The target was a putative GNAT family N-acyltransferase from Permianibacter.

Target sequence: MNGRFRVLRVDWQDMGAVLALVREKVFVYEMRNSPDLELDGQDPACFHVLAVAENGEAIGTGRMDKSGVIGHIAVLMPWRQLGVGSALLEELIAIARDKQLPHVKLHAPLDAKAFYEEHDFHAAGAVYMDAGEPFVTMRLQLPTTPLINRLNIVY

Starting binder: MKKSEALRLIKILKIWMEMFSGELSEDVKKKMSKLLDKYEGKGDDMTDEDVDQMLKELDEIAEKGDSKLKRIISFAKRIVDEFDDDDDDDD

In silico complex, binder last:
């Protein structure tokens, strides 16, 4: 697969159907999760990112609430291990920095822990079980930009 | 818009029209499908005038119709733009 992709910031009001479709393909059809778990009613209040292929196909999604909780990262199977998941995560972190959030966090499957560690997340607590699968909370601190130039204006 | 960008826009819109099928009226879907098939059929024979006419026809359907269609068209153009600047050179 030689396709290029881009990650775009999108609104749920405009793109919710596309975001839900990608989640459905990954979480419901592939992983056999309940549809109710993937649509929890919070999407209109969240930040969303969408990965698109050059031909326009929607290939990945990510979500972050206003407090910085990242979730619903899904990448279609043909596009995995090509950097799409990393690009989705990086754009969500960029949104968090733009909003000056002090940190972001997520609940990772244990077998994805190393992936998030490569993006400077750290485990925050013990491994726990959810629906028979092991998970761990991961957190990334986001430093605040200093206002040194404003202090020097008096000068 | 260049011919290559117009051909990509057609492909992207066909995909996105399918994704939004349940949110668009049957009349809008028929008009858009006819328009996209017409210009896709020209392929490499599409002229600059054809591109201009296609864009005008898209605007006409969007103005008479659904605000969602305007957003779909706008987003498809955004996707085209995201991939056009890979070489940094604007001729």
């Amino acid at each position: 697969m030689n396709g290029r992709f881009r990650v775009l910031r999108v609104d749920w009001q405009d793109m919710g159907a596309v975001l839900a479709l990608v989640r459905e393909k990954v979480f419901v059809y592939e992983m056999r999760n309940s549809p109710d778990l993937e649509l929890d009613g919070q999407d209109p209040a969240c930040f969303h990112v969408l990965a698109v292929a050059e031909n326009g196909e929607a290939i990945g999604t990510g979500r972050m609430d206003k407090s910085g909780v990242i979730g619903h990262i899904a990448v279609l199977m043909p596009w995995r291990q090509l950097g799409v998941g990393s690009a989705l995560l990086e754009e969500l972190i960029a949104i968090a920095r733009d909003k000056q959030l002090p940190h972001v966090k997520l609940h990772a499957p244990l077998d994805a822990k190393a992936f998030y560690e490569e993006h400077d997340f750290h485990a925050a607590g013990a491994v726990y079980m959810d629906a028979g699968e092991p998970f761990v909370t991961m957190r990334l601190q986001l430093p605040t930009t200093p206002l040194i130039n404003r202090l020097n204006i008096v000068y | 818009m260049k011919k290559s960008e117009a051909l990509r826009l057609i492909k992207i819109l066909k995909i996105w029209m399918e994704m939004f099928s349940g949110e668009l009226s049957e009349d809008v879907k028929k008009k858009m499908s006819k328009l996209l098939d017409k210009y896709e059929g020209k392929g490499d024979d599409m002229t600059d005038e054809d591109v201009d006419q296609m864009l005008k026809e898209l605007d006409e359907i969007a103005e008479k119709g659904d605000s969602k269609l305007k957003r779909i068209i706008s987003f498809a153009k955004r996707i085209v733009d995201e991939f056009d600047d890979d070489d940094d050179d604007d001729d």

All structures and outcomes described here were computed predictions, not experimental measurements.

## Candidate 1: position 11

Lys11 to Glu changed a residue in the binder's first helix that only grazed target Asn55. The predicted hold on the target was neither firmer nor looser, and the starting design remained the current lead. Glu11 lay more closely against Asn55, but neither this nor the reversed charge seemed to matter.

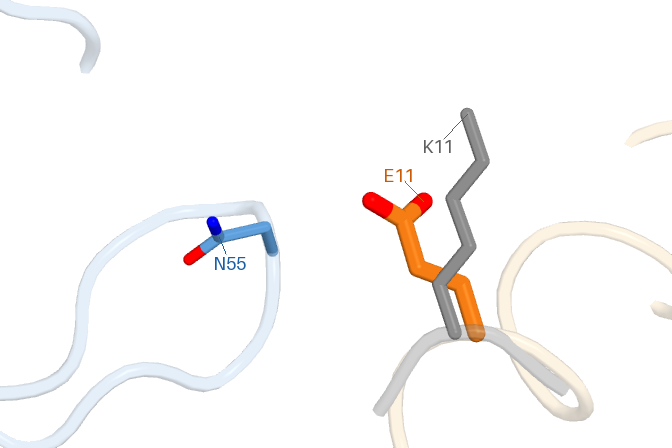
Lys11 to Glu beside target Asn55, with the old side chain gray, the new one orange and target residues blue. In every panel, a dashed line is a polar contact in that particular model; the discussion ignores those that don't recur across predictions.

## Candidate 2: positions 23 and 78

Glu23 to Met came with Arg78 to Val. Glu23 had brushed target Ala17, while Arg78, in the fourth helix, lay against target Leu8 and hydrogen-bonded to the Arg9 backbone. The pair was a probable impairment and was dropped. Met23 still brushed Ala17, but Val78 hardly reached Leu8. Valine's side chain cannot form hydrogen bonds, which may explain the loss.

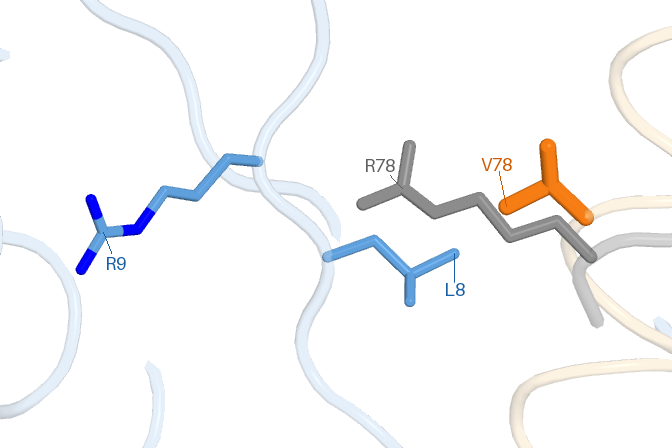
Arg78 to Val, with target Leu8 and Arg9.

## Candidate 3: positions 19 and 20

Met19 to Gln and Phe20 to Met replaced first-helix residues that both touched target Val18, with Phe20 also meeting target Met15. The variant was predicted to be better able to bind and became the current lead. Met20 rested on target Ala17 and Val18, and Gln19 lightly touched Leu21 and the Gly56 to Ala58 loop. An amide may suit that loop's backbone, though neither substitution was tested alone.

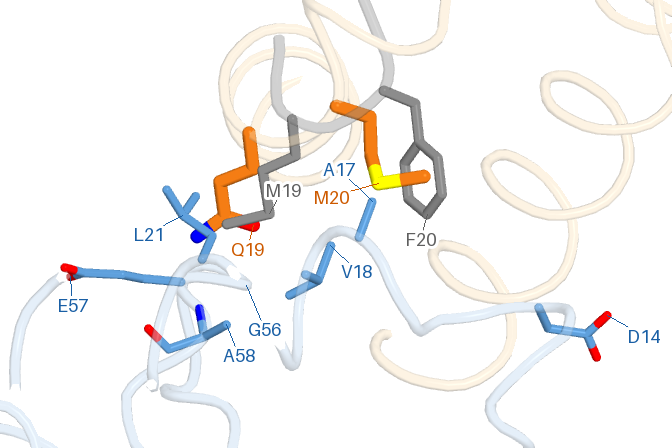
Met19 to Gln and Phe20 to Met, with target Ala17, Val18, Leu21 and Gly56 to Ala58.

## Candidate 4: positions 15 and 23

Ile15 to Val was paired with Glu23 to Lys. Binder Ile15 had contacted target Asn55 and Glu57, and Glu23 now sat against Ala17. The pair made for a worse predicted binder and was discarded. Val15 kept only Glu57, and Lys23 made no lasting contact, so either loss could have been responsible.

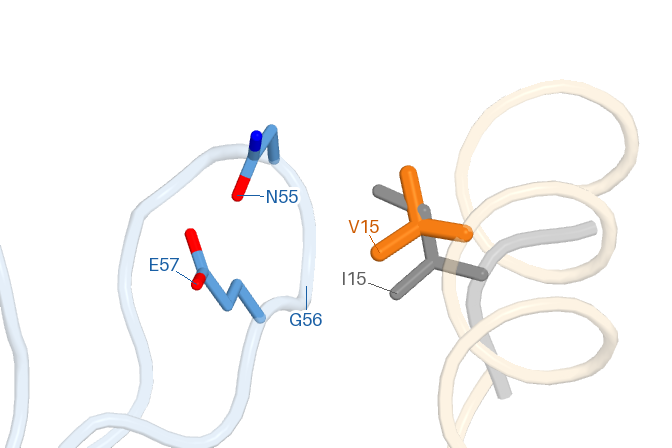
Ile15 to Val, with target Asn55, Gly56 and Glu57.

## Candidate 5: positions 12 and 16

Ile12 to Tyr accompanied Trp16 to Ser. Ile12 had touched target Gly56. Trp16 covered target Met15, Val18, Leu50 and Gly56 and hydrogen-bonded to the Gly56 backbone. The complex was predicted to be much less stable, and the current lead stood. Tyr12 gained contact with Asn55 and a hydrogen bond to the target's Glu54 backbone, but Ser16 lost touch entirely. Those gains probably could not repay uncovering a hydrophobic patch.

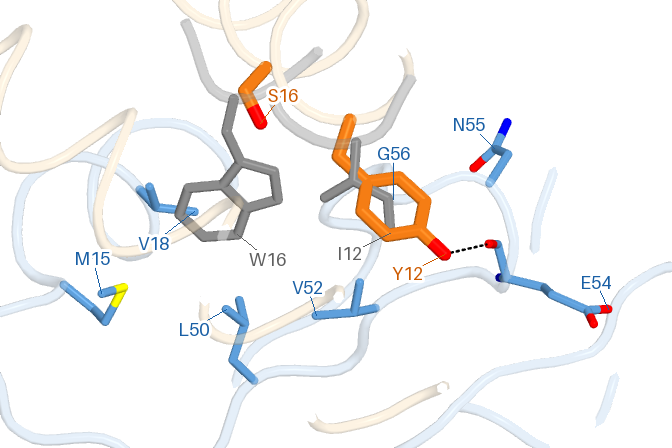
Ile12 to Tyr and Trp16 to Ser, with target Met15, Val18, Leu50 and Glu54 to Gly56.

## Candidate 6: position 71

Arg71 to Lys altered a fourth-helix residue that formed a salt bridge with target Asp14. The predicted hold was firmer, and this candidate became the current lead. Lys71 kept the positive charge and the same salt bridge, so the contacts did not explain the gain.

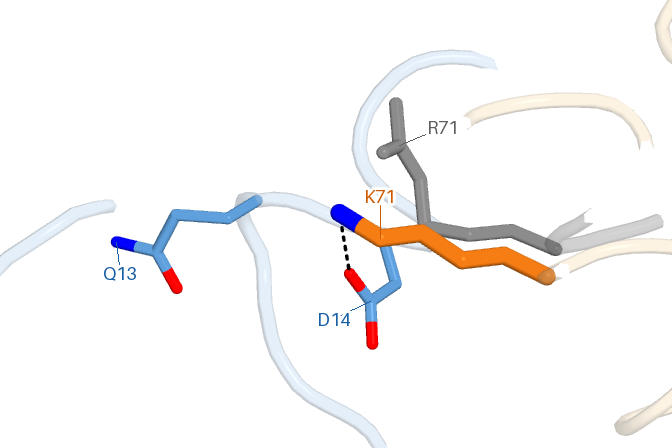
Arg71 to Lys, with target Gln13 and Asp14.

## Candidate 7: positions 16 and 83

Trp16 to Tyr was combined with Phe83 to Met. Trp16 had covered the patch around target Val18, and Phe83 spanned target Arg4, Phe5, Arg6, Ala53 and Glu54. Severe impairment was predicted, and the pair was dropped. The binder could not be placed reliably. Both positions may need their original rings, since tyrosine is smaller than tryptophan and methionine lacks a flat face.

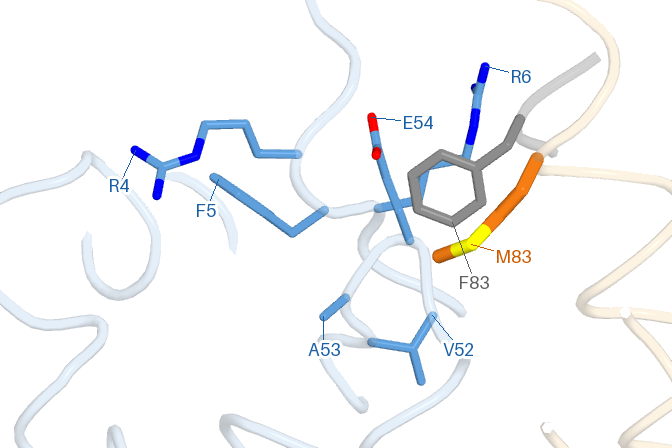
Phe83 to Met, with target Arg4 to Arg6 and Val52 to Glu54.

## Candidate 8: positions 12 and 19

Ile12 to Leu came with Gln19 to Ser. Ile12 had touched target Gly56, and Gln19 in the current lead hydrogen-bonded to the target's Ala58 backbone. The variant was predicted to be far less able to bind and was discarded. No dependable binding arrangement emerged. Serine may have been too short to reach Ala58, although Leu12 could also have contributed.

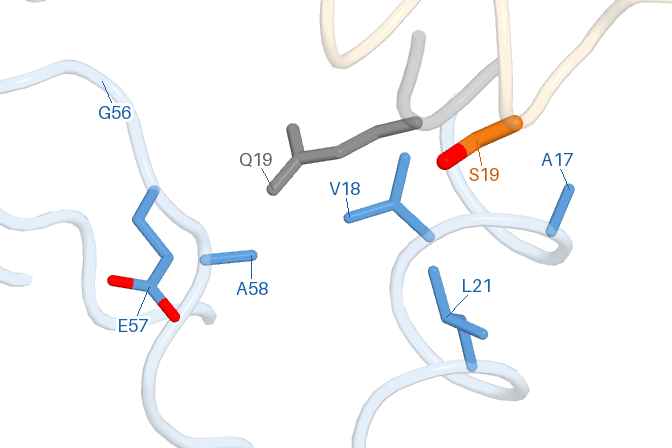
Gln19 to Ser, with target Val18, Leu21 and Gly56 to Ala58.

## Candidate 9: positions 75 and 79

Phe75 to Val and Ile79 to Val shrank neighbors on the fourth helix. Phe75 had nestled among target Leu8, Val10, Met15 and Leu50, and Ile79 met Val52 and Gly56. They made for a far worse predicted binder and were not kept. Val79 touched Leu8 and Val52, but Val75 only skimmed its patch, and binder Gln19 lost its hydrogen bond. The hydrophobic surface was probably left underfilled.

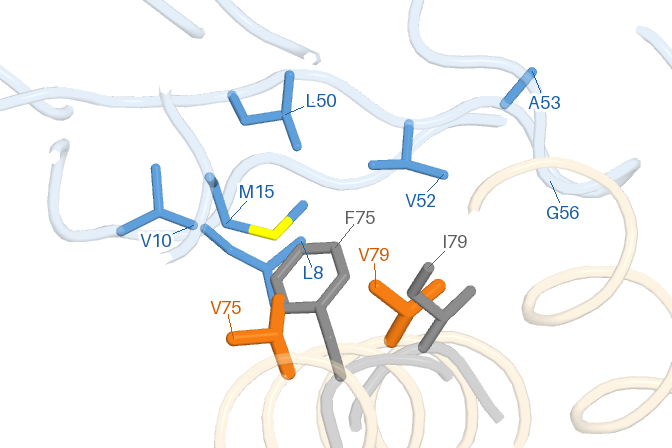
Phe75 to Val and Ile79 to Val, with target Leu8, Val10, Met15, Leu50 and Val52.

## Candidate 10: positions 12 and 83

Ile12 to His was joined by Phe83 to Asn. Ile12 had contacted target Gly56, and Phe83 lay across target Arg4 to Arg6, Ala53 and Glu54. The complex was predicted to be much less stable, and the current lead stood. The binder's position was uncertain. A small polar residue probably could not replace the broad ring at 83, though His12 might have shared the blame.

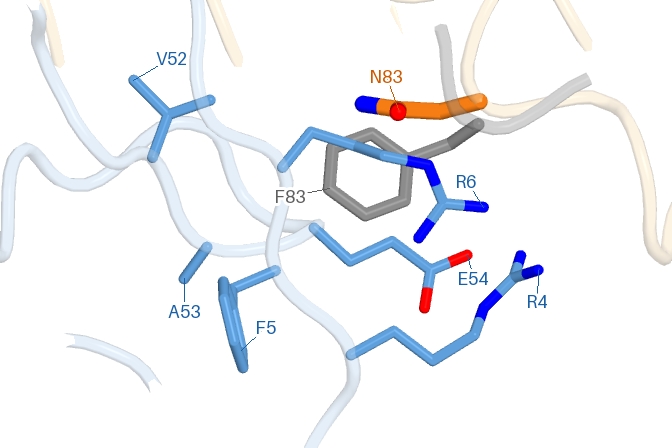
Phe83 to Asn, laid onto the earlier design's pose, with target Arg4 to Arg6, Ala53 and Glu54.

## Candidate 11: position 14

Lys14 to Arg changed a binder residue with no persistent target contact. The predicted hold was about the same, and the substitution was not retained. Arg14 also stayed clear of the target and preserved the charge, so little had apparently changed.

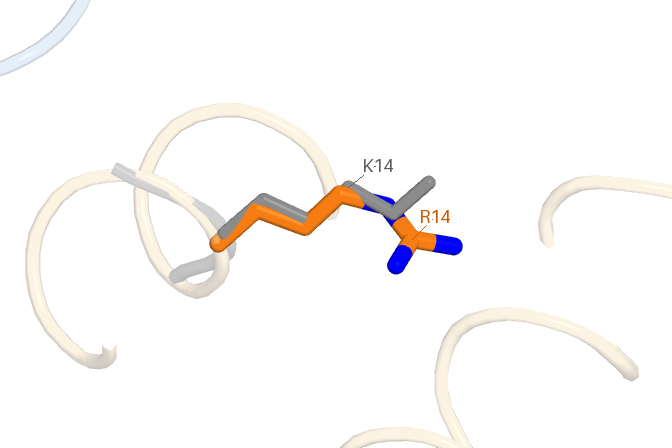
Lys14 to Arg, with no target residue near enough to draw.

## Candidate 12: positions 75 and 82

Phe75 to Met came with Glu82 to Arg. Phe75 had filled the patch around target Leu8, while Glu82 touched Leu8 and Arg6 and made a backbone hydrogen bond with Arg6. Heavy impairment was predicted, and both were dropped. No trustworthy complex was obtained. Losing the ring, or bringing positive charge near target Arg6, could each have been the cause.

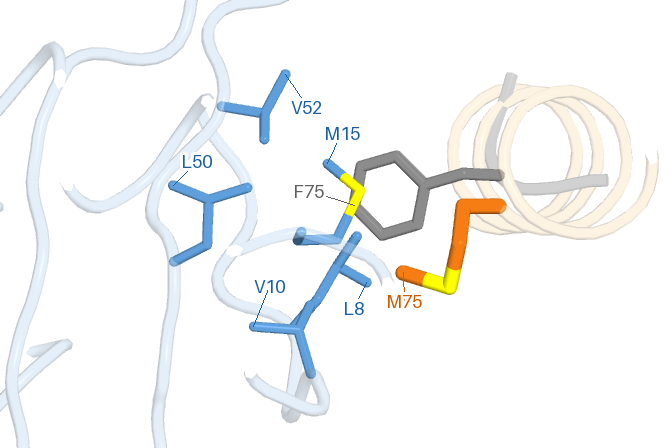
Phe75 to Met, with target Leu8, Val10, Met15, Leu50 and Val52.

## Candidate 13: positions 12 and 19

Ile12 to Val and Gln19 to Val replaced the residues that touched target Gly56 and hydrogen-bonded to Ala58, respectively. The variant was predicted to be less able to bind and was set aside. Val12 still met Gly56, while Val19 rested on target Val18 without the hydrogen bond. As with serine, this suggested that position 19 benefited from both length and polarity.

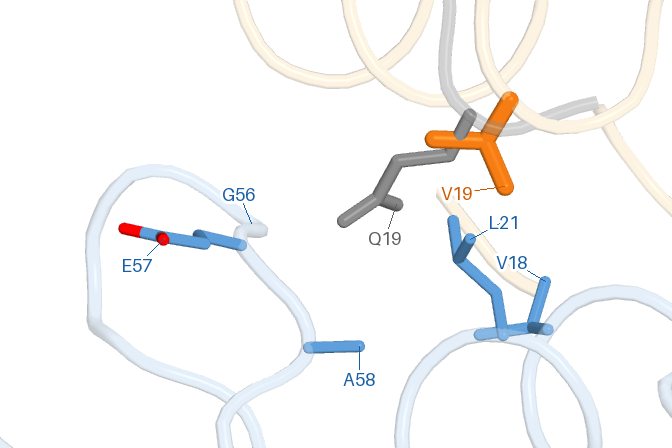
Gln19 to Val, with target Val18, Leu21 and Gly56 to Ala58.

## Candidate 14: positions 23 and 85

Glu23 to Gly was paired with Asp85 to Glu. Glu23 had touched target Ala17, and Asp85 formed a salt bridge with target Arg4. The pair made for a much worse predicted binder and was discarded. Neither new residue kept its contact. Glycine may also have loosened the first helix, and glutamate's extra length may have misplaced the charge.

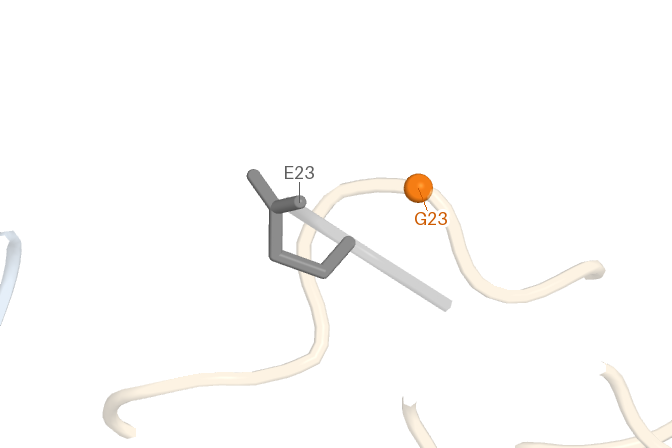
Glu23 to Gly, with the old binder laid onto the new pose and no target residue near enough to draw.

## Candidate 15: positions 15 and 82

Ile15 to Thr accompanied Glu82 to Ala. Binder Ile15 had leaned on target Asn55, and Glu82 contacted Arg6 and Leu8. The complex was predicted to be more stable, and this became the current lead. Thr15 hydrogen-bonded to the Asn55 backbone and touched Gly56 and Glu57. Ala82 lost Leu8 but kept its backbone hydrogen bond with Arg6. Threonine's hydroxyl, which valine lacked, plausibly helped, but its effect was not isolated.

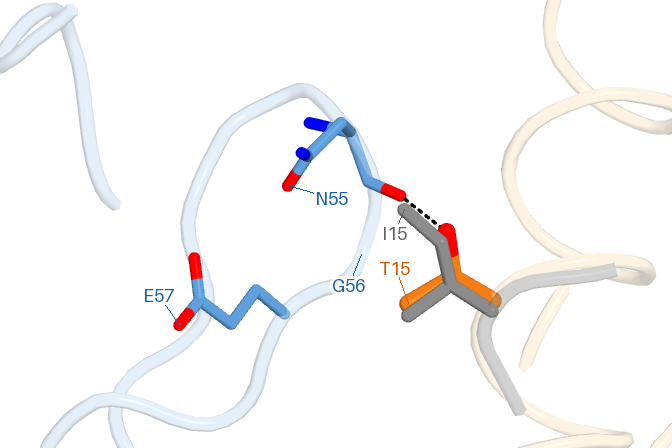
Ile15 to Thr, with target Asn55, Gly56 and Glu57.

## Candidate 16: positions 72 and 76

Ile72 to Ala and Ala76 to Gly changed fourth-helix residues without regular target contact. The predicted hold was looser, and the pair was dropped. Neither new residue engaged the target, and binder Met20 slipped off target Val18. The smaller residues may have weakened the helix that presented Phe75.

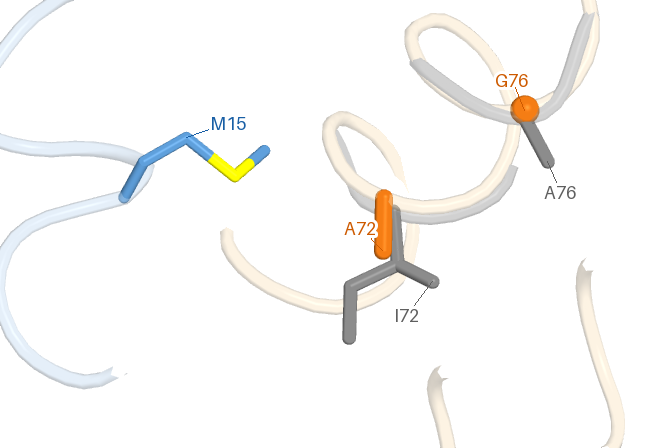
Ile72 to Ala and Ala76 to Gly, with target Met15.

## Candidate 17: positions 27 and 56

Asp27 to Glu and Lys56 to Ala lay in the binder's second and third helices, where neither original residue engaged the target. They were a probable wash and were not kept. Both replacements stayed off the interface, which likely explained this. Binder Asp86 gained a salt bridge with target Arg4, without evident benefit.

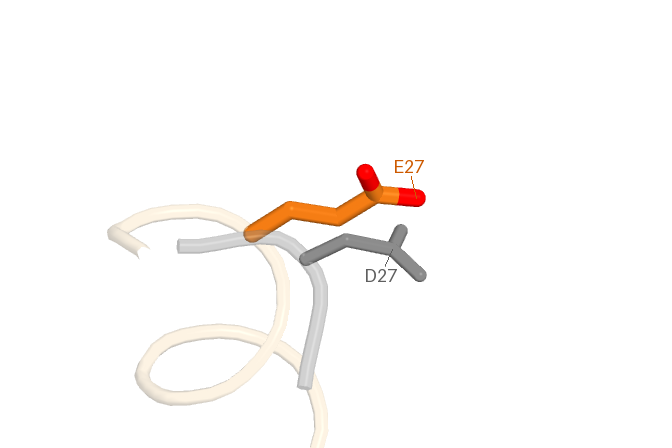
Asp27 to Glu, with no target residue near enough to draw.

## Candidate 18: positions 4 and 86

Ser4 to Lys came with Asp86 to Leu. Ser4 had not engaged the target, while Asp86 formed a salt bridge with target Arg6. The variant was predicted to be about as able to bind, and the current lead stood. Lys4 stayed clear, and Leu86 lay against target Arg4 and Arg6. Nonpolar contact with their long side chains may have offset the lost bridge.

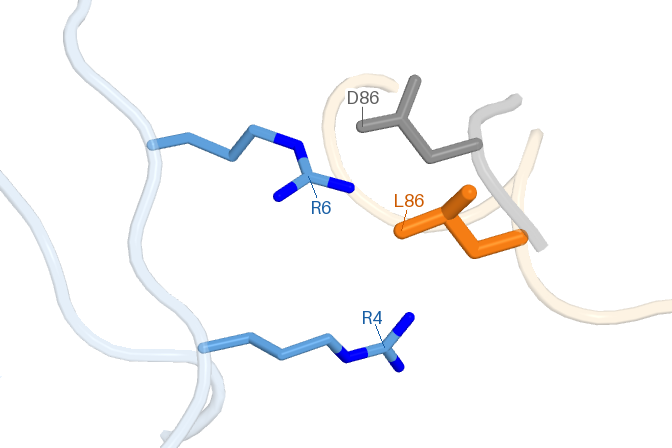
Asp86 to Leu, with target Arg4 and Arg6.

## The final design

Candidate 15 was the best overall, predicted to bind far better than the starting design. It carried Ile15 to Thr, Met19 to Gln, Phe20 to Met, Arg71 to Lys and Glu82 to Ala.

Final binder: MKKSEALRLIKILKTWMEQMSGELSEDVKKKMSKLLDKYEGKGDDMTDEDVDQMLKELDEIAEKGDSKLKKIISFAKRIVDAFDDDDDDDD

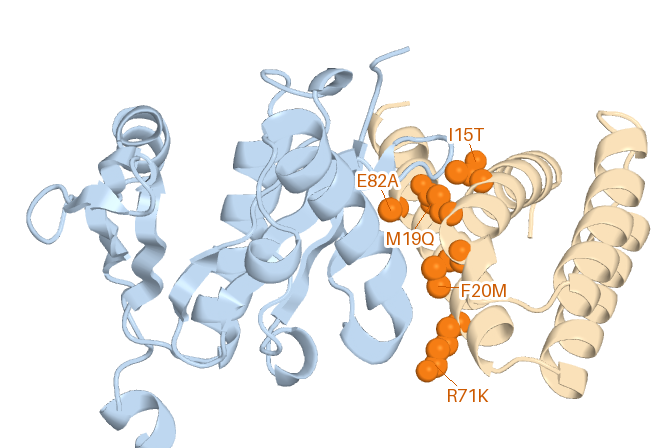
The final complex, with the target pale blue, the binder pale orange and side chains differing from the start as orange spheres.

## What the target wanted

The predictions favored large aromatic residues at three binder positions: Trp16 over target Met15, Val18 and Leu50, Phe75 among Leu8, Val10, Met15 and Leu50, and Phe83 across Arg4 to Arg6, Ala53 and Glu54. Every candidate replacing one fared far worse, though always alongside another substitution. Binder Ile12, Met20 and Ile79 supplied nonpolar contact around them.

Polar side chains that reached the target's backbone were also favored: Thr15 to Asn55, Gln19 to Ala58 and Arg78 to Arg9. Lysine was preferred to arginine at 71, opposite target Asp14. The binder's acidic tail faced target Arg4 and Arg6, although leucine was tolerated at 86, and alanine sufficed at 82.

The predictions argued against shrinking the aromatic residues or shortening Gln19 or Arg78. More tentatively, they disfavored replacing Glu23, placing positive charge at 82 and introducing glycine into the binding helices, even where it did not touch the target.